User: How can a small helical binder grip a cadherin surface where hydrophobic side chains lie exposed on strands and loops, with polar and charged groups around them? The target is a neural-cadherin-like protein from Percomorphaceae.

Target sequence: VRVVIIDENDCIPEFLQSIYSKDGIPETVTTATSLLQVSASDCDSEENAELTYYTLSPDFTISPHGTIFPAGPLDYERPNHLYEFVVMAIDKGEVPRTGTTTVRIRMANVNDEAPEFSQH

Starting binder: SSSEFFSRIYENFMRIVMDLGMPFEDLKEIMEKEFEKQYDEERRERLEKLLKEIEEEVKKRRQ

Predicted structure:
Amino acid sequence: VRVVIIDENDCIPEFLQSIYSKDGIPETVTTATSLLQVSASDCDSEENAELTYYTLSPDFTISPHGTIFPAGPLDYERPNHLYEFVVMAIDKGEVPRTGTTTVRIRMANVNDEAPEFSQH
Amino acid sequence: SSSEFFSRIYENFMRIVMDLGMPFEDLKEIMEKEFEKQYDEERRERLEKLLKEIEEEVKKRRQ
């Protein structure tokens, strides 16, 4: 009998960075504005492994290729002007595995206390 | 608001578990780990309540 030593697929999807950060995001971004690109490796490249990206954040969406977009209006008025959320890569092969990373989106300092429309 | 924040999390969680087939326990573990790092105790307690609701709903839908 042939014993195939399956290495138990200890290889979970692994993001290229443990934290992805983007600063300077203005409130004028739209749901079509690409904010950040994440990427994970699928070191199980045998046959059926493909990575799909997901997030639980209610404020962002992520494309199948790892591109992050706003899911709706973003708000500067937050602690530290920061959104911080987990993004997951799911390997949908025979043994699905999940890797994670952290994404940080920092809103621009939109100092809009008074747009000065001097009216003469 | 905080209520809208947790409602959207509920919906995303349910979608990933029910529609994409991710095991509930795997997603729960990810979420708890990240909340521990980012949020205060009040929000973590609200998350725990939410996760119990999610788990019960997942069980109901999988009967």

Advisor: It has to cover the hydrophobic patch while leaving the polar groups with partners or access to water. The starting binder lays two helices across target Tyr54, Leu56, Pro58 and Val86. None of these binders has been made or assayed, and all structures and outcomes are computed.

User: What does I30Y do? Binder Ile30, in the second helix, rests against target Val86 and Thr98.

Advisor: Predicted affinity is essentially unchanged, so the starting design remains the running best. Tyr30 touches target Leu56 and Val86. Binder Leu20 reaches target Ile90 and binder Gln38 hydrogen-bonds to target Arg78, but binder Glu34 leaves target Val86. The gains and losses may cancel.

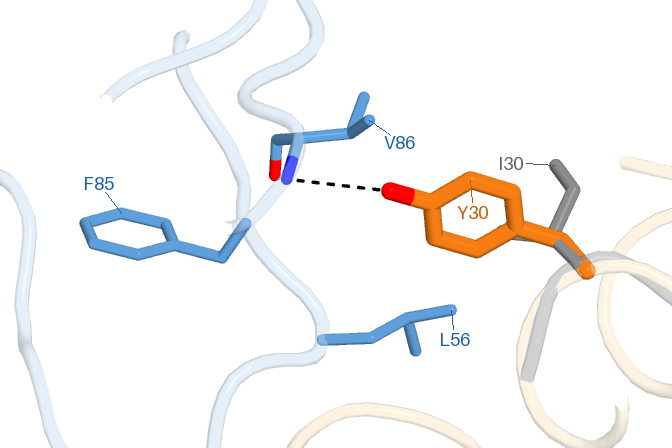
I30Y is shown near target Leu56, Phe85 and Val86, with the old side chain gray, the new one orange and the target residues blue. The close-ups each come from a single predicted structure, whose polar contacts are dashed; the text follows the consensus of the predictions, so the two can differ.

User: And Q38H? Binder Gln38, further along that helix, lies against target Glu84.

Advisor: The variant is predicted to bind worse. It has no reliable placement on the target, so contacts cannot explain the loss.

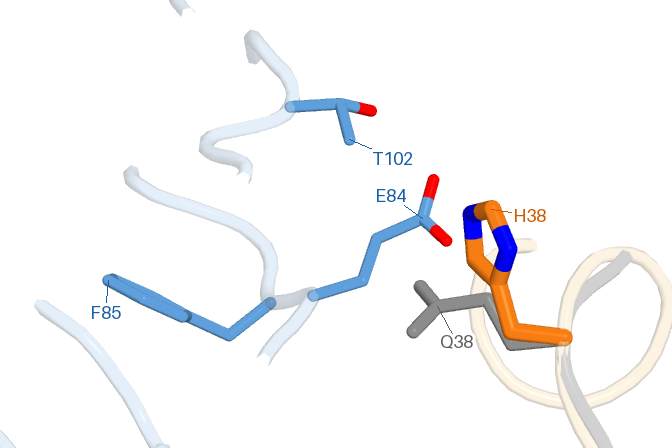
Q38H is overlaid on the earlier pose beside target Glu84, Phe85 and Thr102.

User: What about E34V, where the second helix meets target Val86?

Advisor: Predicted affinity decreases. The binding geometry is uncertain, though valine may be too short to stand in for glutamate, and its branching suits helices less well.

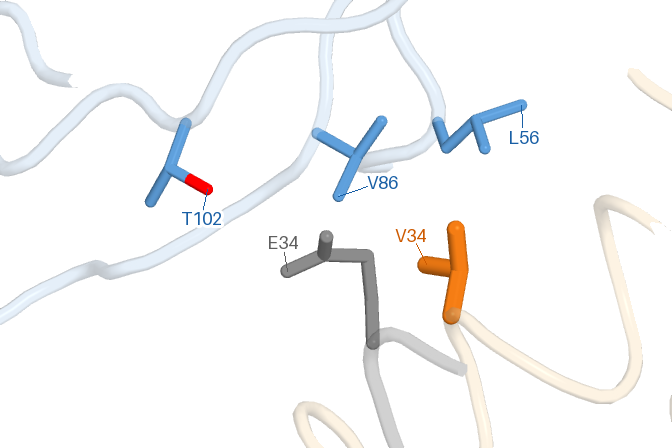
E34V appears with target Leu56, Val86 and Thr102.

User: In the first helix, binder Arg8 touches target Pro58. How does R8F fare?

Advisor: It is computed to be unfavorable, with no dependable pose. Aromatic rings can stack on proline, but this position may need a flexible, polar side chain.

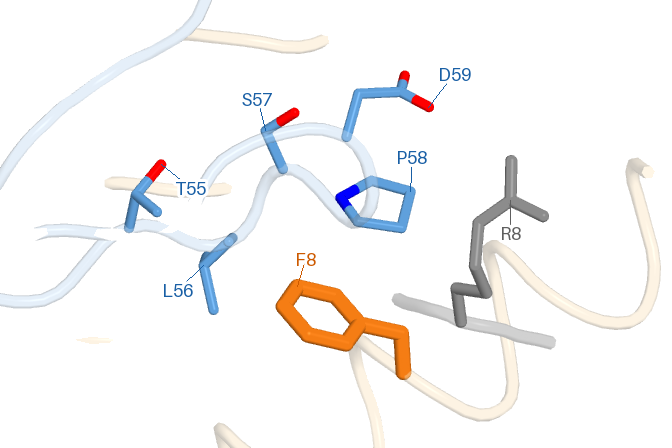
R8F is shown beside the target stretch from Thr55 to Asp59.

User: What happens with K37V? Binder Lys37, in the second helix, has no lasting target contact.

Advisor: Predicted affinity is higher, and this variant becomes the running best. Val37 also stays off the target, but binder Ile30 now touches target Leu56 and binder Gln38 hydrogen-bonds to target Arg78. The effect is presumably indirect, perhaps through how the helix sits.

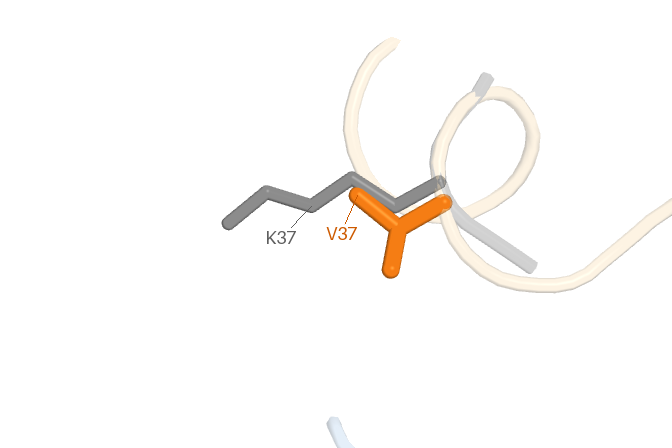
K37V is shown with no target residue near enough to draw.

User: What about F5M+I16T+L20R? In the first helix, binder Phe5 touches target Pro58, and binder Ile16 touches target Tyr54 and Leu56. Binder Leu20, in the following loop, meets target Tyr54 and Ile90.

Advisor: The combination gives a predicted gain, and all three edits join K37V in the running best. Met5 stays on target Pro58, Thr16 contacts target Tyr54 and Met88, and Arg20 only grazes target Pro96. Binder Asp19 now hydrogen-bonds to target Tyr54 and lies against both it and target Lys92. Recruiting that aspartate may account for the gain, but no single edit can be credited.

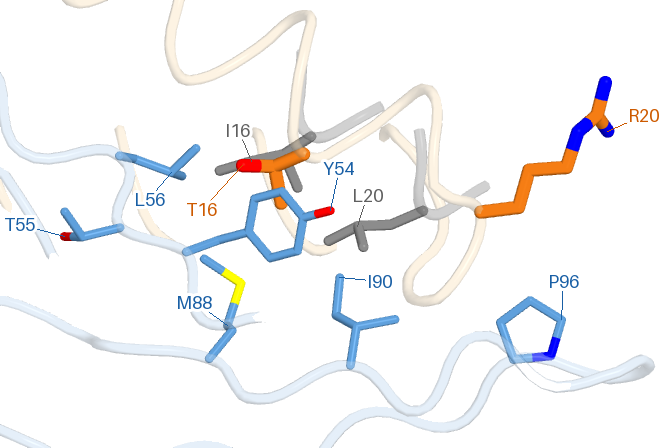
I16T+L20R is shown with target residues including Tyr54, Met88, Ile90 and Pro96.

User: Binder Leu27, in the second helix, sits against target Leu56 and Met88. What does L27I do?

Advisor: Predicted affinity is far lower, and no trustworthy pose emerges. Isoleucine has the same volume but branches closer to the backbone, so shape probably matters here.

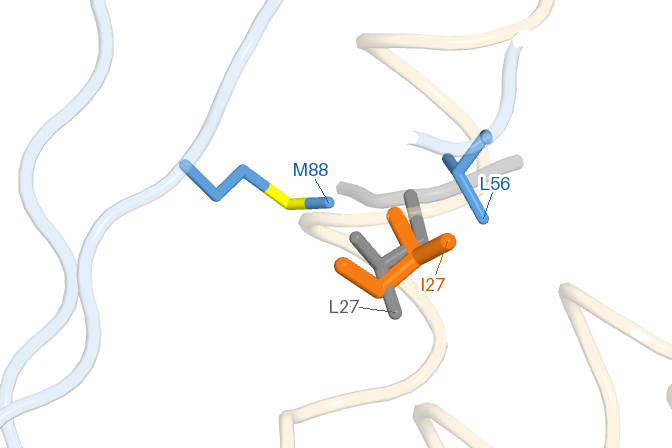
L27I appears next to target Leu56 and Met88.

User: And E34D? Binder Glu34 now leans on target Phe85 and hydrogen-bonds to the backbone of target Val86.

Advisor: That brings a large predicted loss. Asp34 only brushes target Glu84, Phe85 and Val86, while binder Asp19 loses target Tyr54 and Lys92. Since the charge is unchanged, reach is the likely problem, which also fits the valine result.

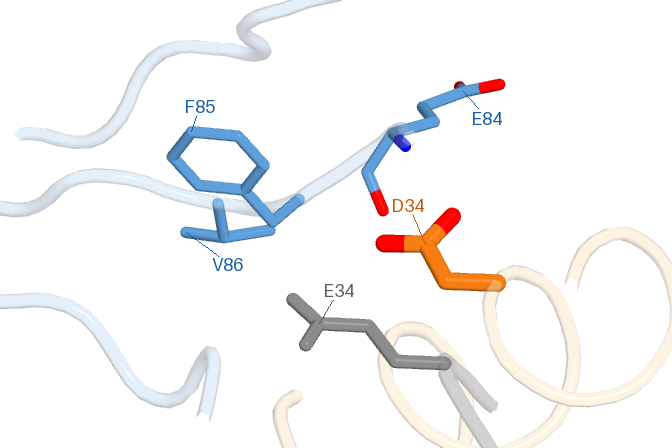
E34D is shown alongside target Glu84, Phe85 and Val86.

User: How about R8Y? In the running best, binder Arg8 touches target Pro58 and Ala71 and hydrogen-bonds to the proline's backbone.

Advisor: This variant is predicted to bind much worse. Its placement is unresolved, but tyrosine, like phenylalanine, probably cannot reproduce the way arginine reaches a backbone carbonyl.

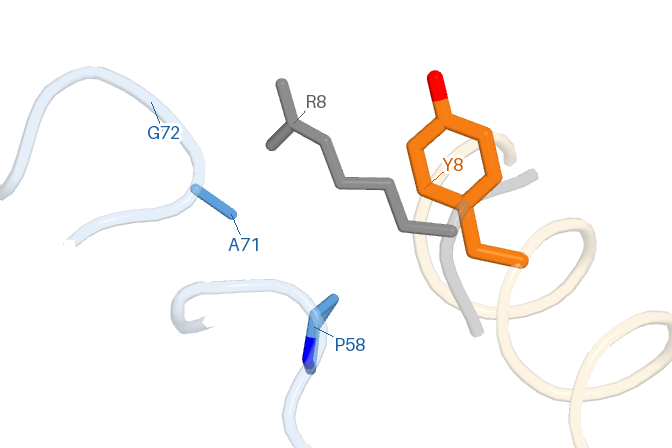
R8Y appears with target Pro58, Ala71 and Gly72.

User: What does F13Y do? Binder Phe13, in the first helix, rests on target Leu56.

Advisor: Predicted affinity decreases sharply. There is no reliable pose to inspect, though the added hydroxyl may be hard to accommodate in snug, nonpolar surroundings.

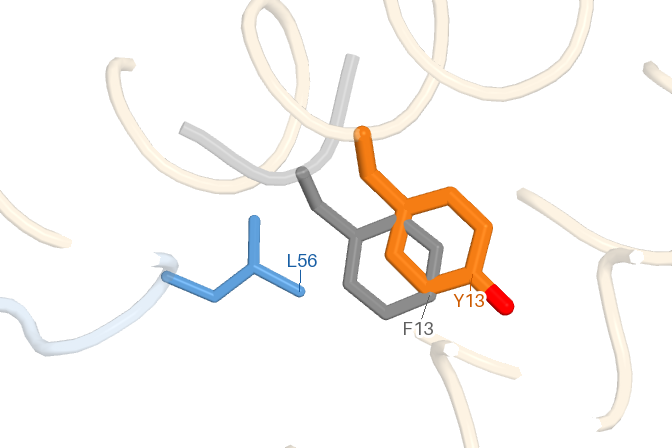
F13Y is shown beside target Leu56.

User: And R15E? Binder Arg15, in the same helix, lies against target Tyr54.

Advisor: It is computed to be strongly unfavorable. Glu15 makes no persistent contact, binder Asp19 loses target Tyr54, and binder Thr16 loses target Met88. Binder Arg20 and Met22 pick up target Tyr54 and Ile90, respectively. A negative charge one turn from Asp19 may repel it and upset the cluster.

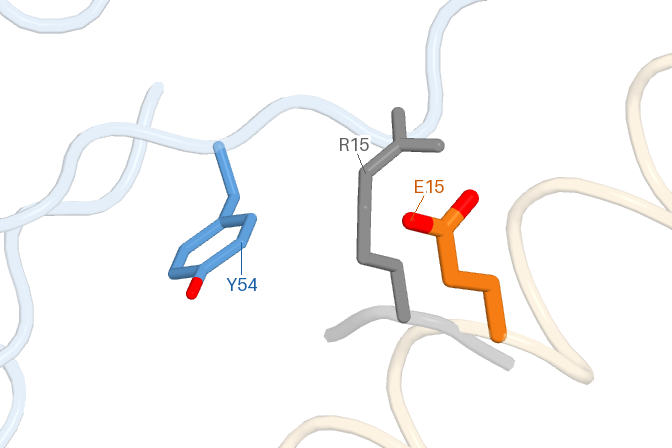
R15E appears with target Tyr54.

User: What if that same contact with target Tyr54 is edited by R15V?

Advisor: Predicted affinity is lower. Val15 does not hold on to the target, binder Thr16 loses target Tyr54 and Met88, and binder Asp19 loses its hydrogen bond. Binder Arg20 bonds to target Tyr54 instead, but comes close to the likewise positive target Lys92. A neutral replacement also costs something, suggesting that Arg15 itself helps organize this region.

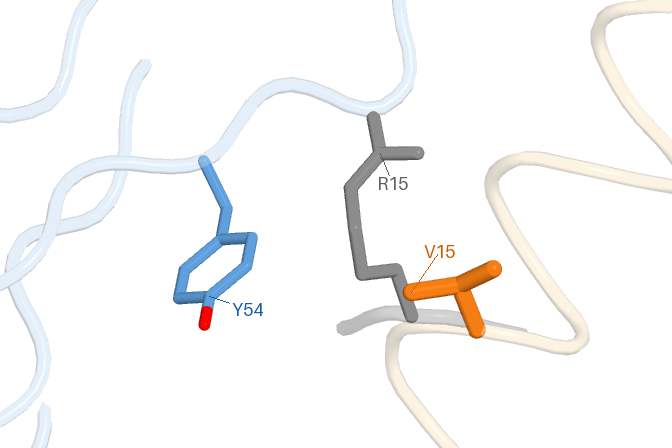
R15V is shown near target Tyr54.

User: Binder Tyr39, in the loop after the second helix, only skims target Asp59. What comes of Y39R?

Advisor: The predicted loss is large. Arg39 forms a salt bridge with target Glu84, but the binder sits differently on the target. The new ion pair may come at the expense of the earlier fit.

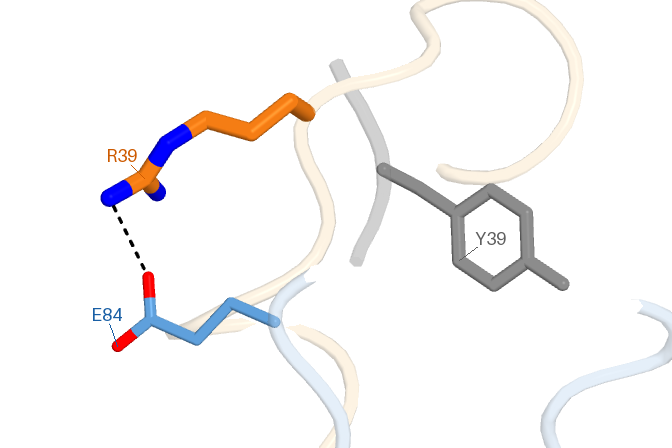
Y39R is shown with target Glu84, the old binder overlaid on the new pose.

User: What about N12S+F13E+L27M? All three original residues touch target Leu56. Binder Asn12, in the first helix, also hydrogen-bonds to the backbone of target Ser57, and binder Leu27 meets target Met88.

Advisor: The variant is predicted to bind far worse and cannot be placed with confidence. A charge beside target Leu56 is a plausible cause, but the edits' effects cannot be separated.

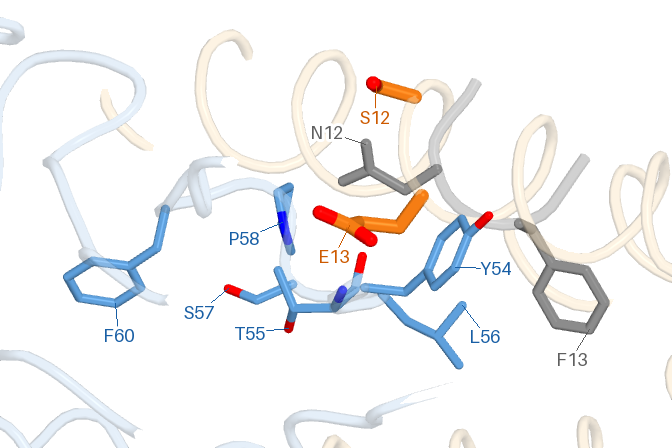
N12S+F13E is overlaid on the earlier pose near target Leu56, Ser57 and Pro58.

User: How does F13W fare, with a larger ring where binder Phe13 meets target Leu56?

Advisor: Predicted affinity is much lower. Trp13 keeps that contact and hydrogen-bonds to the leucine's backbone, and binder Asn12 gains a bond to the backbone of target Thr55. However, binder Met5 and Arg8 both leave target Pro58. The extra bulk may displace the helix, consistent with the tight space suggested by tyrosine.

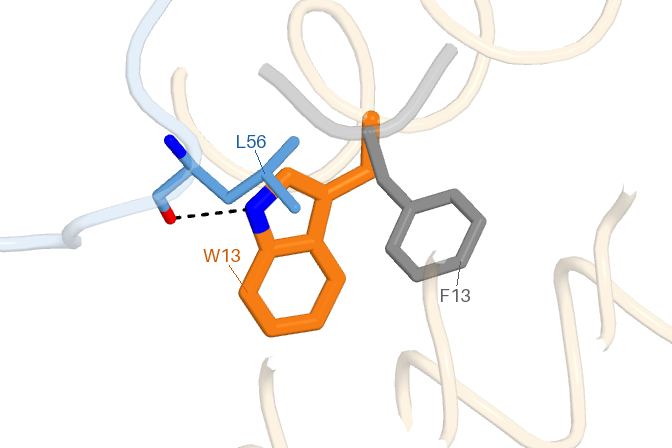
F13W appears against target Leu56.

User: And R8M+T16M+G21N? Binder Arg8 contacts target Pro58 and Ala71, binder Thr16 touches target Tyr54 and Met88, and binder Gly21, in the connecting loop, makes a backbone hydrogen bond to target Thr98.

Advisor: Together they are computed to be highly unfavorable. Met16 spreads over target Tyr54, Thr55, Leu56 and Met88, but Met8 touches target Pro58 without a hydrogen bond and Asn21 has no stable contact. Binder Asp19 also loses its partners, while binder Arg20 takes up target Tyr54. Broader packing apparently fails to repay the lost polar contacts, though no edit can be singled out.

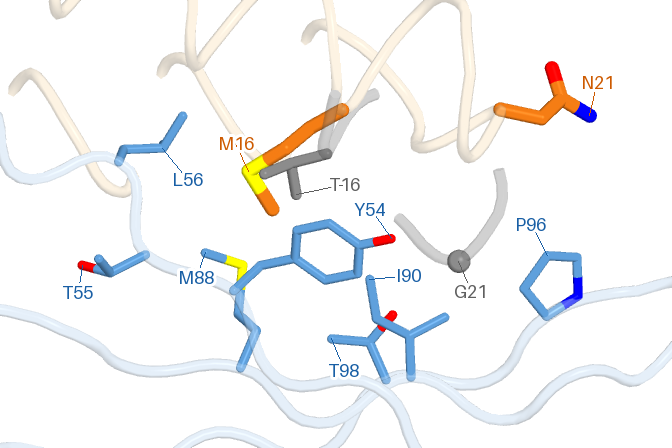
T16M+G21N is shown with target residues including Tyr54, Leu56, Met88 and Thr98.

User: What does N12Y do, where binder Asn12 touches target Leu56 and bonds to the backbone of target Ser57?

Advisor: Predicted affinity decreases greatly, and the pose is uncertain. Tyrosine is probably too large for a spot where a short amide approaches the target backbone.

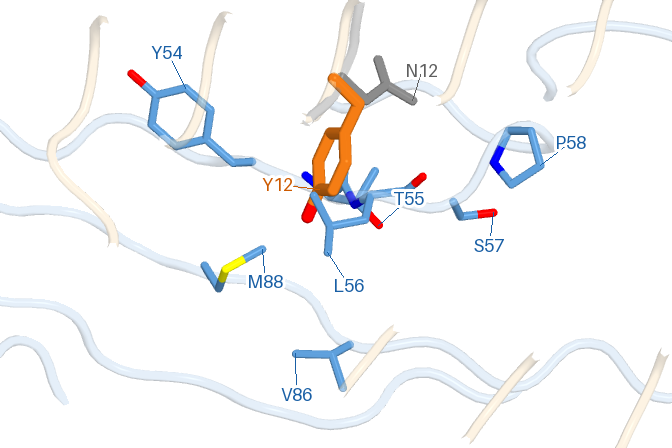
N12Y is overlaid on the earlier pose beside target residues including Leu56 and Ser57.

User: Binder Met31, in the second helix, also touches target Leu56. What happens with M31L?

Advisor: Predicted affinity increases, and the edit joins the running best. Leu31 keeps the contact, and binder Tyr39 gains a hydrogen bond to target Asp59. Leucine is less flexible than methionine and may seat the helix more firmly.

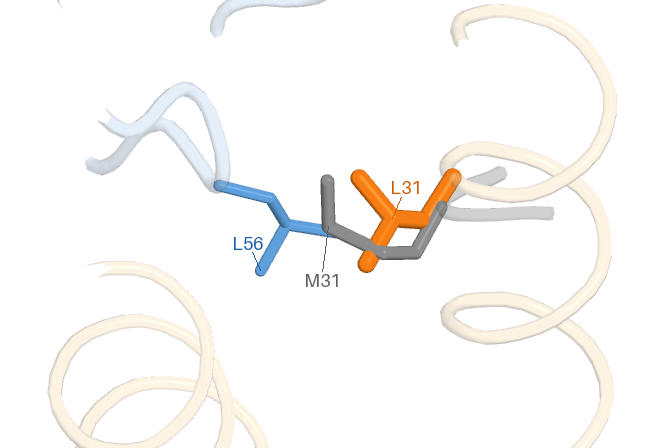
M31L is shown next to target Leu56.

User: Which design is best overall, and what does this target want from a binder?

Advisor: The best carries F5M+I16T+L20R+M31L+K37V. It has a confidently modelled interface and is predicted to bind far better than the start.

Final binder: SSSEMFSRIYENFMRTVMDRGMPFEDLKEILEKEFEVQYDEERRERLEKLLKEIEEEVKKRRQ

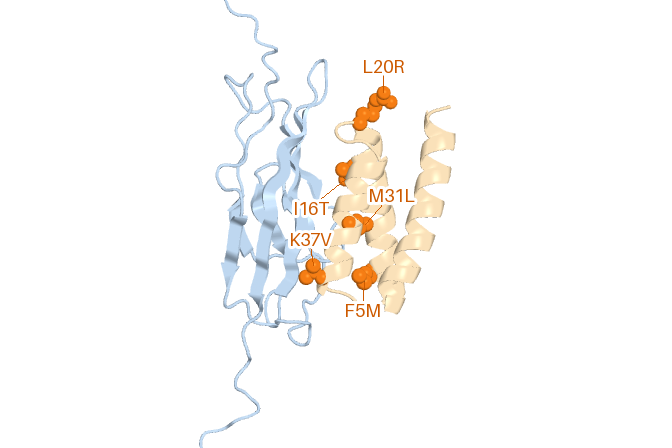
The whole final complex is shown with the target pale blue, the binder pale orange and the side chains that differ from the start as orange spheres.

The predictions favor a closely fitted hydrophobic cover for target Leu56, built from binder Phe13, Leu27, Ile30 and Leu31. Around it, they favor polar side chains with the reach to meet the target backbone: binder Arg8 at target Pro58, binder Asn12 at target Ser57, and binder Glu34 at target Val86.

At the edges, binder Arg15, Thr16 and Asp19 gather around target Tyr54, with the aspartate also forming a salt bridge to target Lys92. Binder Gly21, Gln38 and Tyr39 hydrogen-bond to target Thr98, Arg78 and Asp59, respectively.

On the binder, the predictions disfavor aromatic rings at positions 8 and 12, rings larger than phenylalanine at 13, removal of the arginine at 15, branching near the backbone at 27, shorter side chains at 34, histidine at 38 and arginine at 39. They favor keeping the hydrophobic center and its polar rim engaged together over adding a contact that displaces either.